The target is a MarR family transcriptional regulator from Sphaerobacter.

Target sequence: MAESRDNLIDAVLEQYRRFARAMQRASEPFWRELDLTMAQLRTLFTLAHEGSASIGQVAEAQRVSLPTASHLVERLVQAGLATREEDPADRRRMVVRLTPAGEELVNKIRHGGDRQLRGWLGHLSHDDIAALLRGMTALAIAAERHAPPRDCGEGGGRPPPRPARPLAAAQRTSAETEESED

Starting minibinder sequence: MSRRSRRTEELIEFAEEILNPLLFNLFGMAEDFMENGPTPEEAELYRRMLDFAIELIEFIEDLAQ

A model of the two together, with the target as the first chain:
């Protein structure tokens, strides 16, 4: 029997969900063992992006006070994820840099399932990899051409008036557990 | 602030690269929970990862303003 277009789309969506569950199960031990606060993770990310940073640069990037930035860096140093060094260009200045362990942690977060996915791809035939590439390429192009507008000001409007609070103010978005099955 | 414009956009892009795999993991956990129900430990991990994602999204939004 020939499948309808809608049935084929539904089958693709089901395989996507199966894949997402498999990837999550493979990644769960990493996330379960992660023992950093979000402020510490943001500091880690800033250092990874910048290569190195002064305490002042961390404070600026995180929009927190210098003492708060210093505390966040100290927690990463204590965890073995960062080091403090004198700036070779200015000995009065300290720079912070990730250790190899810190770099590895960032890479695991950014590239989550790359190692696992490579292993799974290694079990596919050449024809299956080629078919996957064709499908994923077409889908990526479609997503780029029909992307919703970037969410920059139109949906949210201007922020309310507020005191000059550092960036340390909470950030959040909603992720809902839907009761609907449709 | 001139540094804010370009440096800030690069940091947003970097943060989005971290956010995307985190959101994909949260999606996979939600799908698994619909099928198998979470243990208390899995529910707590989900909550913590969701908090990370929310704070990262708010961080990106604050940088974009």
């Amino acid at each position: 029997m020939a499948e309808s277009r809608d049935n084929l789309i539904d089958a693709v969506l089901e395989q996507y969900r199966r894949f997402a569950r498999a990837m999550q199960r493979a990644s769960e031990p990493f996330w379960r063992e992660l023992d950093l606060t979000m402020a510490q993770l943001r500091t880690l990310f800033t250092l990874a992006h910048e290569g190195s940073a002064s305490i002042g640069q961390v404070a600026e990037a995180q929009r927190v006070s210098l003492p708060t930035a210093s505390h966040l860096v100290e927690r990463l140093v204590q965890a073995g994820l960062a080091t403090r060094e004198e700036d070779p260009a200015d000995r009065r200045r300290m720079v912070v840099r990730l250790t190899p362990a810190g770099e590895e942690l960032v890479n695991k977060i950014r590239h989550g399932g790359d190692r696992q996915l490579r292993g799974w791809l290694g079990h596919l035939s050449h024809d299956d990899i080629a078919a996957l590439l064709r499908g994923m390429t077409a889908l990526a192009i479609a997503a780029e051409r029909h992307a919703p507008p970037r969410d920059c000001g139109e949906g949210g409007g201007r922020p309310p008036p507020r005191p000059a609070r550092p960036l340390a103010a909470a950030q959040r978005t909603s992720a809902e557990t839907e009761e609907s099955e449709d | 602030m001139s540094r804010r414009s370009r440096r800030t956009e690069e940091l947003i892009e970097f943060a989005e690269e971290i956010l995307n795999p985190l959101l994909f993991n949260l999606f996979g956990m939600a799908e698994d929970f619909m099928e198998n129900g979470p243990t208390p430990e899995e529910a707590e991990l989900y909550r913590r990862m969701l908090d990370f994602a929310i704070e990262l999204i708010e961080f990106i939004e604050d940088l974009a303003q």

Every structure and every reported effect on binding comes from computation, not from experiment.

Variant 1 changes M to W at position 49 and D to Q at position 62, both in binder helix 2. Its predicted interface is likely worse than that of the starting sequence, which remains the working design. Neither has a reliable pose, so contacts cannot explain the difference.

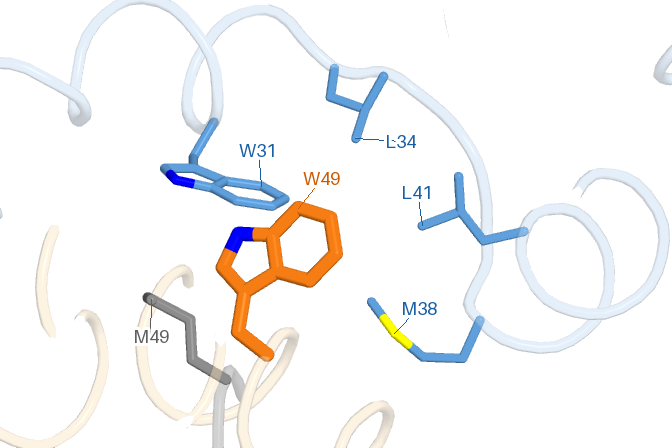
M to W at position 49 near target W31, L34, M38 and L41, with the old side chain gray, the new one orange and target residues blue. Only one of the repeated predictions is pictured each time, with dashes for its possible hydrogen bonds; the text follows the consensus of the predictions, so the two can differ.

Variant 2 changes E to F at position 31 in helix 1 and F to W at position 52 in helix 2. Predicted affinity moves upward, and this becomes the working design. A defined pose emerges, with binder F31 against target R17 and binder W52 against target W31, L34 and M38. The larger indole plausibly suits this hydrophobic patch, although either edit could be responsible.

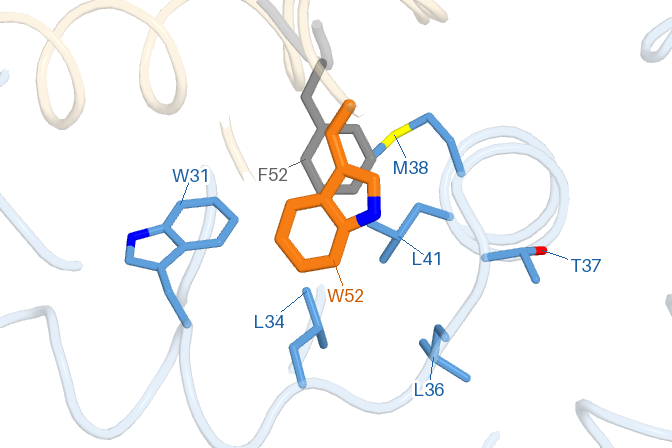
F to W at position 52, with target W31, L34, M38 and L41.

Variant 3 introduces L to Y at position 11 in helix 1 and F to Y at position 59 in helix 2. The modelled complex is tighter, and both edits are carried forward. The pose shifts, but binder Y11 rests on target A61 as the leucine did. Binder Y59 keeps the packing against target R42 and Q62 and adds a hydrogen bond to the A61 backbone, a possible source of the gain.

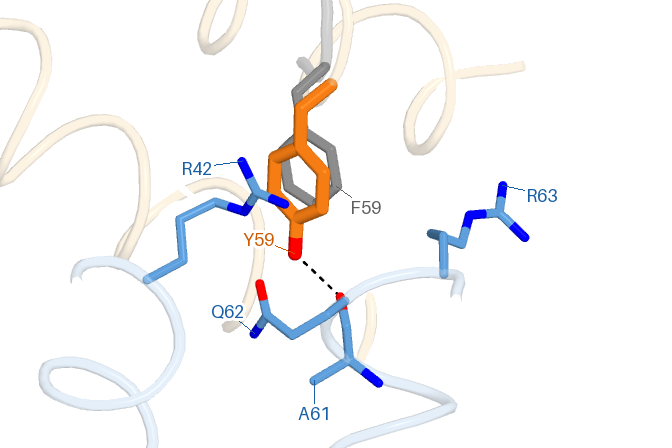
F to Y at position 59, with target R42, A61, Q62 and R63.

Variant 4 has L to H at position 22 in helix 1 and Y to L at position 59. If tested, it is expected to fall far behind the working design, and it is dropped. No dependable pose remains. Histidine is a polar replacement for a leucine that lay against target W31, while leucine at 59 lacks both the ring and the hydroxyl of tyrosine. Either loss could matter.

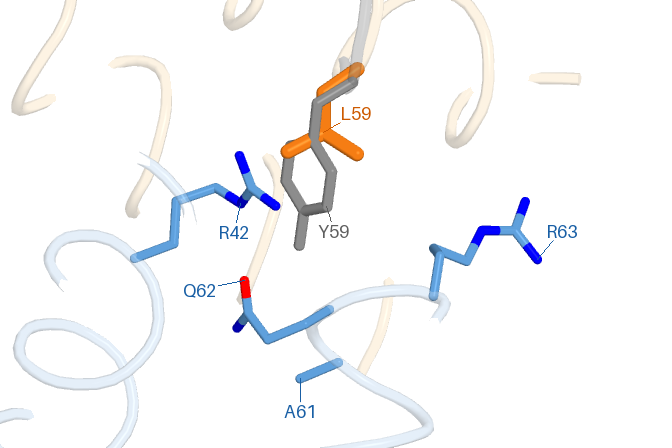
Y to L at position 59, laid onto the earlier design's pose, with target R42, A61, Q62 and R63.

Variant 5 combines W to F at position 52 with Y to F at position 59. According to the model, binding decreases sharply, and neither edit is kept. The pose becomes uncertain. Binder F59 supported a defined pose in variant 2, which casts suspicion on the smaller ring at 52, though the missing hydroxyl may contribute.

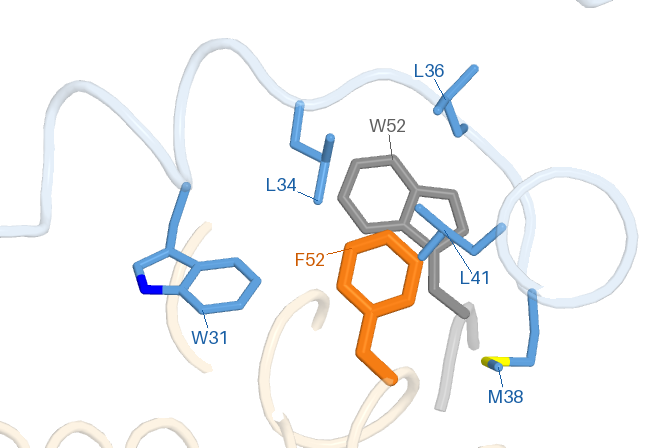
W to F at position 52, with target W31, L34, M38 and L41.

Variant 6 changes R to V at position 48 in helix 2 and Y to W at position 59. Predicted binding drops steeply, and the working design stands. Binder V48 loses the arginine's hydrogen bond to the target L34 backbone. Binder W59 still meets target R42, but gives up Q62 and the bond to A61. Helix 1 also trades contacts as the pose moves, so the penalty may extend beyond the two lost hydrogen bonds.

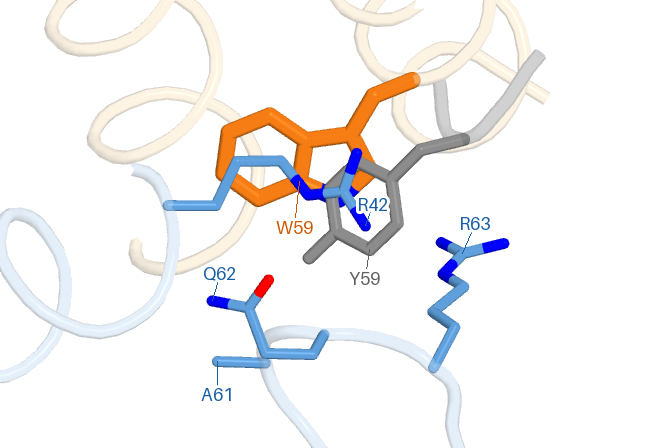
Y to W at position 59, with target R42, A61, Q62 and R63.

Variant 7 carries R to H at position 7 and Y to F at position 11, both in helix 1. The predicted interface is much worse than the working design's, and the edits are discarded. In an altered pose, binder F11 retains the contact with target A61, but binder H7 only grazes target E50, with which arginine formed a salt bridge. Histidine is shorter and mostly neutral, which may explain the decline.

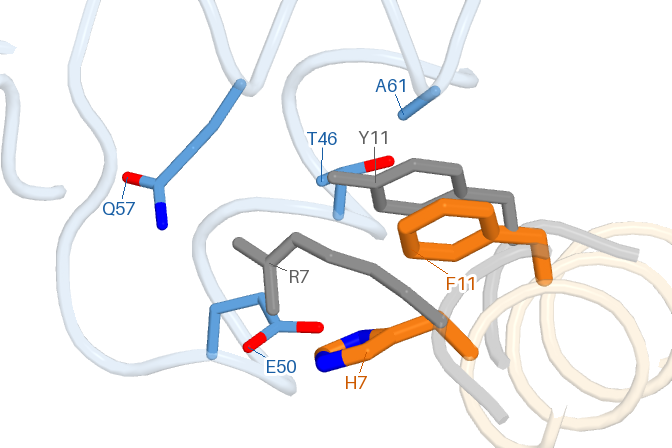
Y to F at position 11 and R to H at position 7, with target T46, E50, Q57 and A61.

Variant 8 pairs Y to L at position 11 with W to F at position 52. Computed affinity moves far downward, leaving the working design unchanged. The binder can no longer be placed reliably. Since binder L11 was compatible with a pose in variant 2, this again suggests that the patch around target W31 prefers tryptophan.

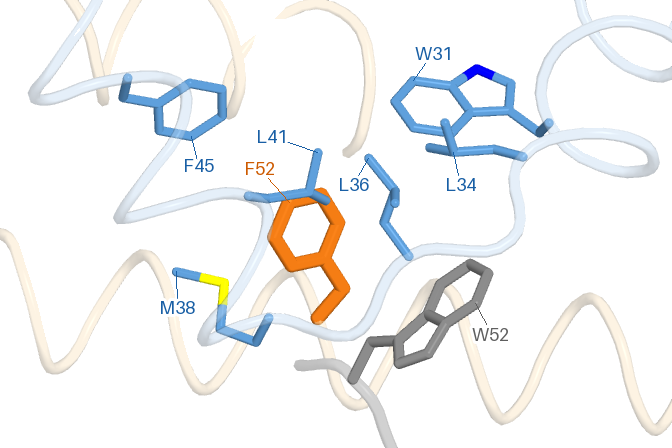
W to F at position 52, with target W31, L34, M38 and F45.

Variant 9 introduces F to M at position 14 in helix 1 and E to D at position 41 in helix 2. The complex is predicted to be tighter, and this becomes the working design. Binder M14 lies against target F45, T46 and H49, as phenylalanine did, and position 41 still only brushes target R32. The pose shifts, but these contacts do not explain the gain.

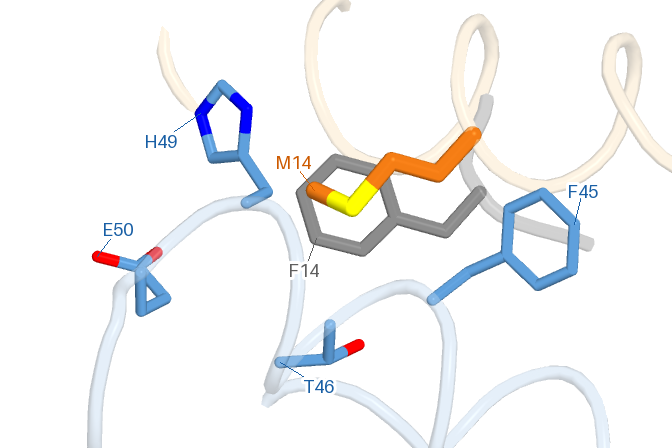
F to M at position 14, with target F45, T46, H49 and E50.

Variant 10 changes Y to W at position 11, L to Y at position 22 and, in helix 2, L to H at position 45. It is expected to finish well behind the working design and is set aside. No clear pose survives. The old side chains met target A61, W31, and E28 with R32, respectively. Bulkier or more polar replacements may fit poorly, but their effects cannot be separated.

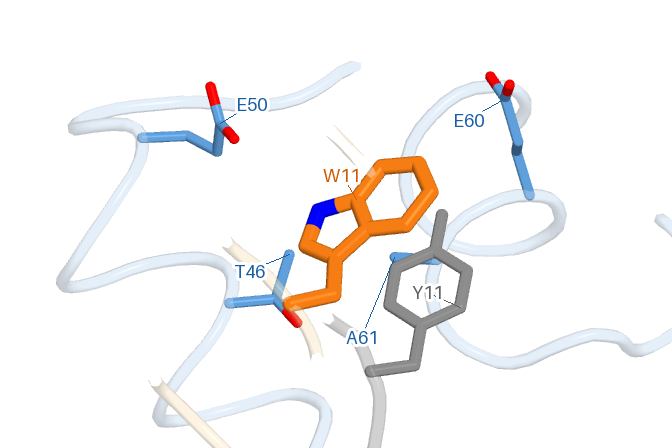
Y to W at position 11, with target T46, E50, E60 and A61.

Variant 11 makes three helix 1 edits: M to Q at position 14, F to N at position 24 and E to D at position 35. The model indicates increased binding, and all three enter the working design. Binder Q14 preserves the packing on target F45, T46 and H49 and adds a hydrogen bond to T46. Binder D35 forms a salt bridge with target R21, which glutamate scarcely reached. As the pose adjusts, position 24 loses its contact with target M23, and binder E10 settles against target H49. The new polar pairings plausibly outweigh the lost packing.

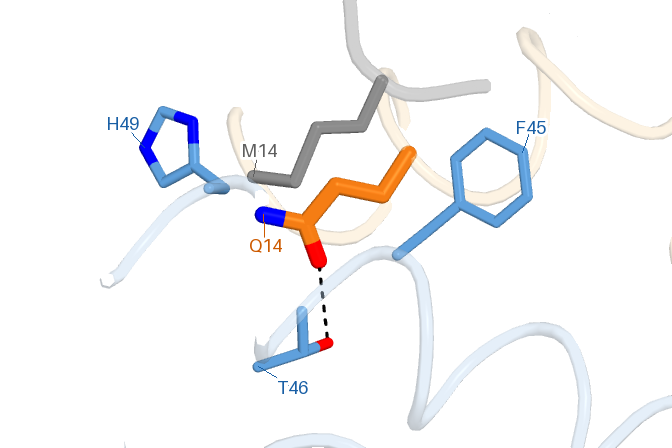
M to Q at position 14, with target F45, T46 and H49.

Variant 12 has R to K at position 7 and M to L at position 29, both in helix 1. Predicted binding drops, and neither edit is retained. Binder R7 pairs with target E60 in the working design, whereas K7 pairs with target E50. Binder L29 preserves the contact with target Q24. In the shifted pose, binder F31 gains target Y16, but binder D41 loses a salt bridge it had acquired with target R32, which may contribute to the decline.

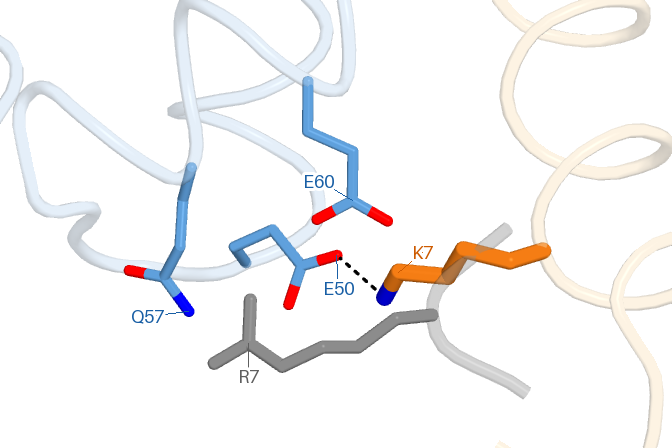
R to K at position 7, with target E50, Q57 and E60.

Variant 13 changes E to M at position 10 in helix 1 and F to M at position 31. The predicted interface is about equal to that of the working design, which is kept. Binder M10 stays against target H49 and removes a negative charge near target E50. With a change of pose, binder M31 meets target R17, where F31 no longer held a steady contact. The contacts do not explain why these apparent benefits bring no gain.

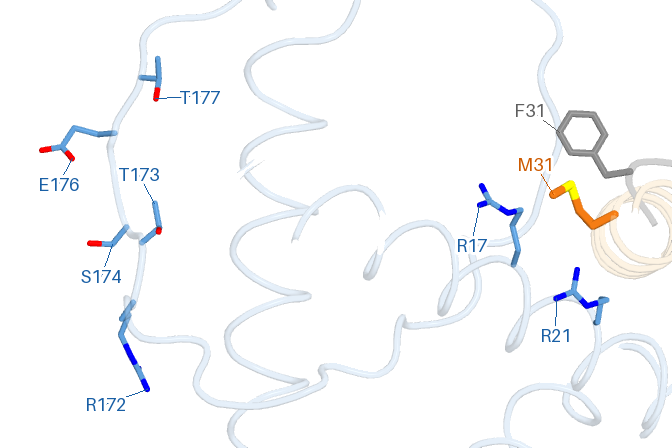
F to M at position 31, with target R17, R21, T173 and S174.

Variant 14 combines F to I at position 31 with W to Y at position 52. Modelled affinity moves downward, so the working design stays. Binder I31 reaches target R17. Binder Y52 keeps target M38 and hydrogen bonds to the target L36 backbone, but loses W31 and L34. The pose shifts, bringing binder L45 and R48 to target W31 while loosening helix 1 from target F45 and R110. The new contacts apparently cannot replace the lost packing.

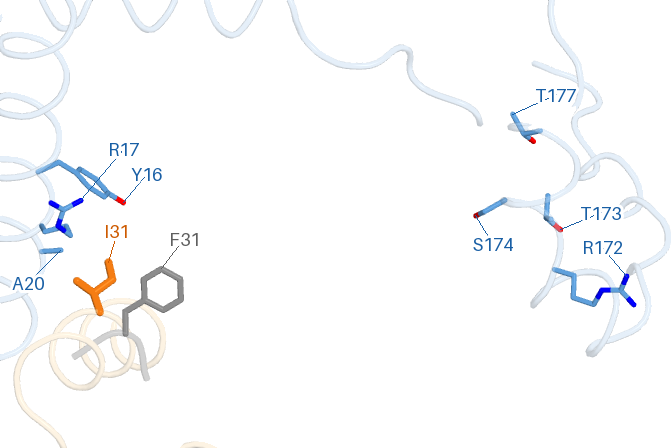
F to I at position 31, with target Y16, R17 and A20.

Variant 15 introduces G to Y at position 28 and M to Q at position 29 in helix 1. The computed complex is weaker, and the edits are dropped. Glycine hardly reached target Q24, whereas binder Y28 covers target A20, M23 and Q24, and binder Q29 keeps its contact with Q24. Binder P21 and F31 also gain contacts, while binder E17 loses its packing on target R110. The added bulk may push the helix into a less favorable pose.

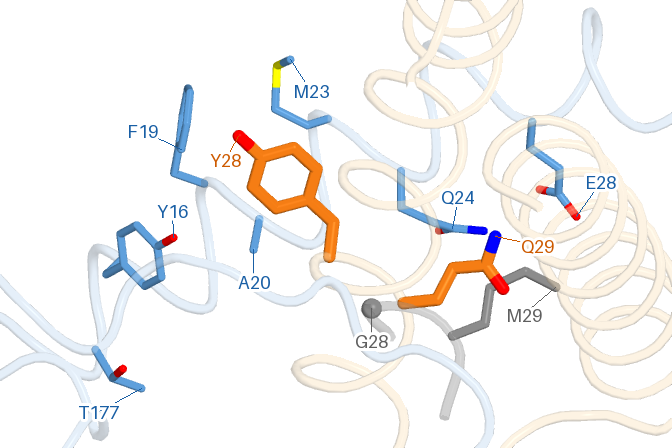
G to Y at position 28 and M to Q at position 29, with target Y16, A20, M23 and Q24.

Variant 16 changes M to L at position 29, D to E at position 35 and D to E at position 62. It is expected to trail the working design and is not adopted. Binder L29 still meets target Q24, but E35 loses the salt bridge to target R21, and E62 touches target R63 without the former bridge. The pose moves, exchanging binder D41's bridge with target R32 for one between binder E42 and target R25, and binder L45 gains target W31. The charges are unchanged, so the shorter aspartates may simply place them better.

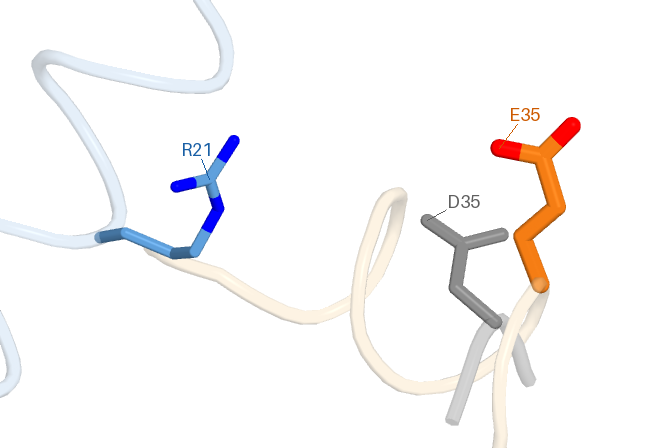
D to E at position 35, with target R21.

Variant 17 carries I to V at position 18 and F to Y at position 27 in helix 1, and E to W at position 55 in helix 2. The model indicates a large decrease in binding, and the edits are discarded. No reliable pose is found. Binder I18 sat against target L41, R42 and F45, and binder E55 against target M38, while binder F27 had no lasting contact. Valine may underfill the first site, or tryptophan may crowd the second.

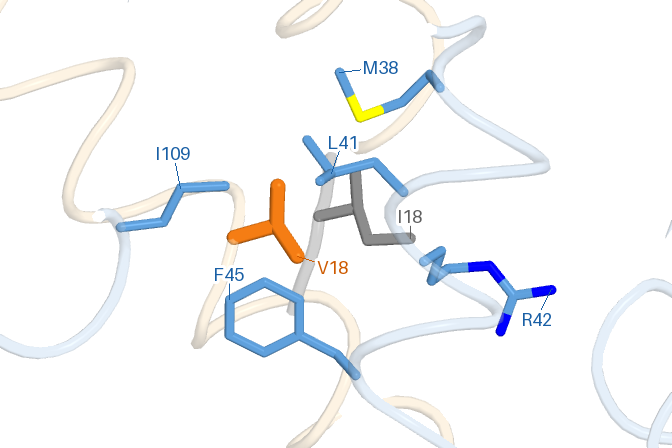
I to V at position 18, with target M38, L41, R42, F45 and I109.

The best design overall is variant 11, with a confidently modelled interface and far better predicted binding than the start.

Final sequence: MSRRSRRTEEYIEQAEEILNPLLNNLFGMAFDFMDNGPTPDEAELYRRMLDWAIELIEYIEDLAQ

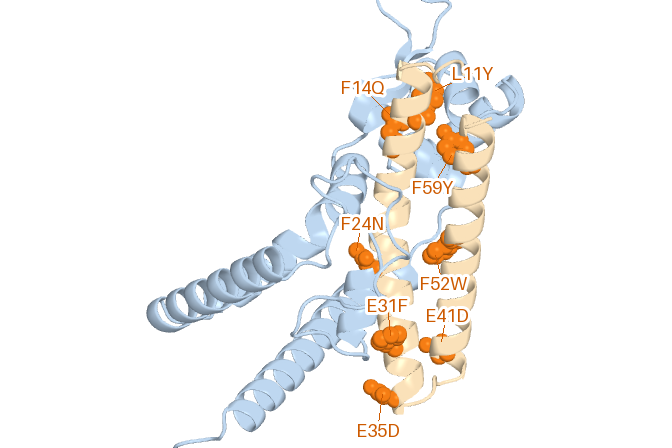
The final complex, with the target pale blue, the binder pale orange and side chains that differ from the start as orange spheres.

The predictions favor a hydrophobic center edged with well-placed polar contacts, although no edit was tried alone. In the center, binder W52 covers target W31, L34 and M38, binder L22 and M49 also meet target W31, and binder I18 lies against target L41, R42 and F45. Binder Y59 and Q14 each combine packing with a hydrogen bond, to the target A61 backbone and target T46, respectively. Binder Y11 rests on target A61, and binder R48 bonds to the target L34 backbone.

Around the edge, the favored design matches target arginines with acidic side chains: binder E17 with R110, D32 with R21 and R25, D35 with R21, D41 with R32 and D62 with R63. Binder R7 supplies the opposite charge for target E60. The predictions argue against variants that shrink W52 or I18, replace Y59, L22 or R7, lengthen D35 and D62, or add bulk at 28. Extra contacts around binder position 31 bring no predicted advantage in variants 12 to 15.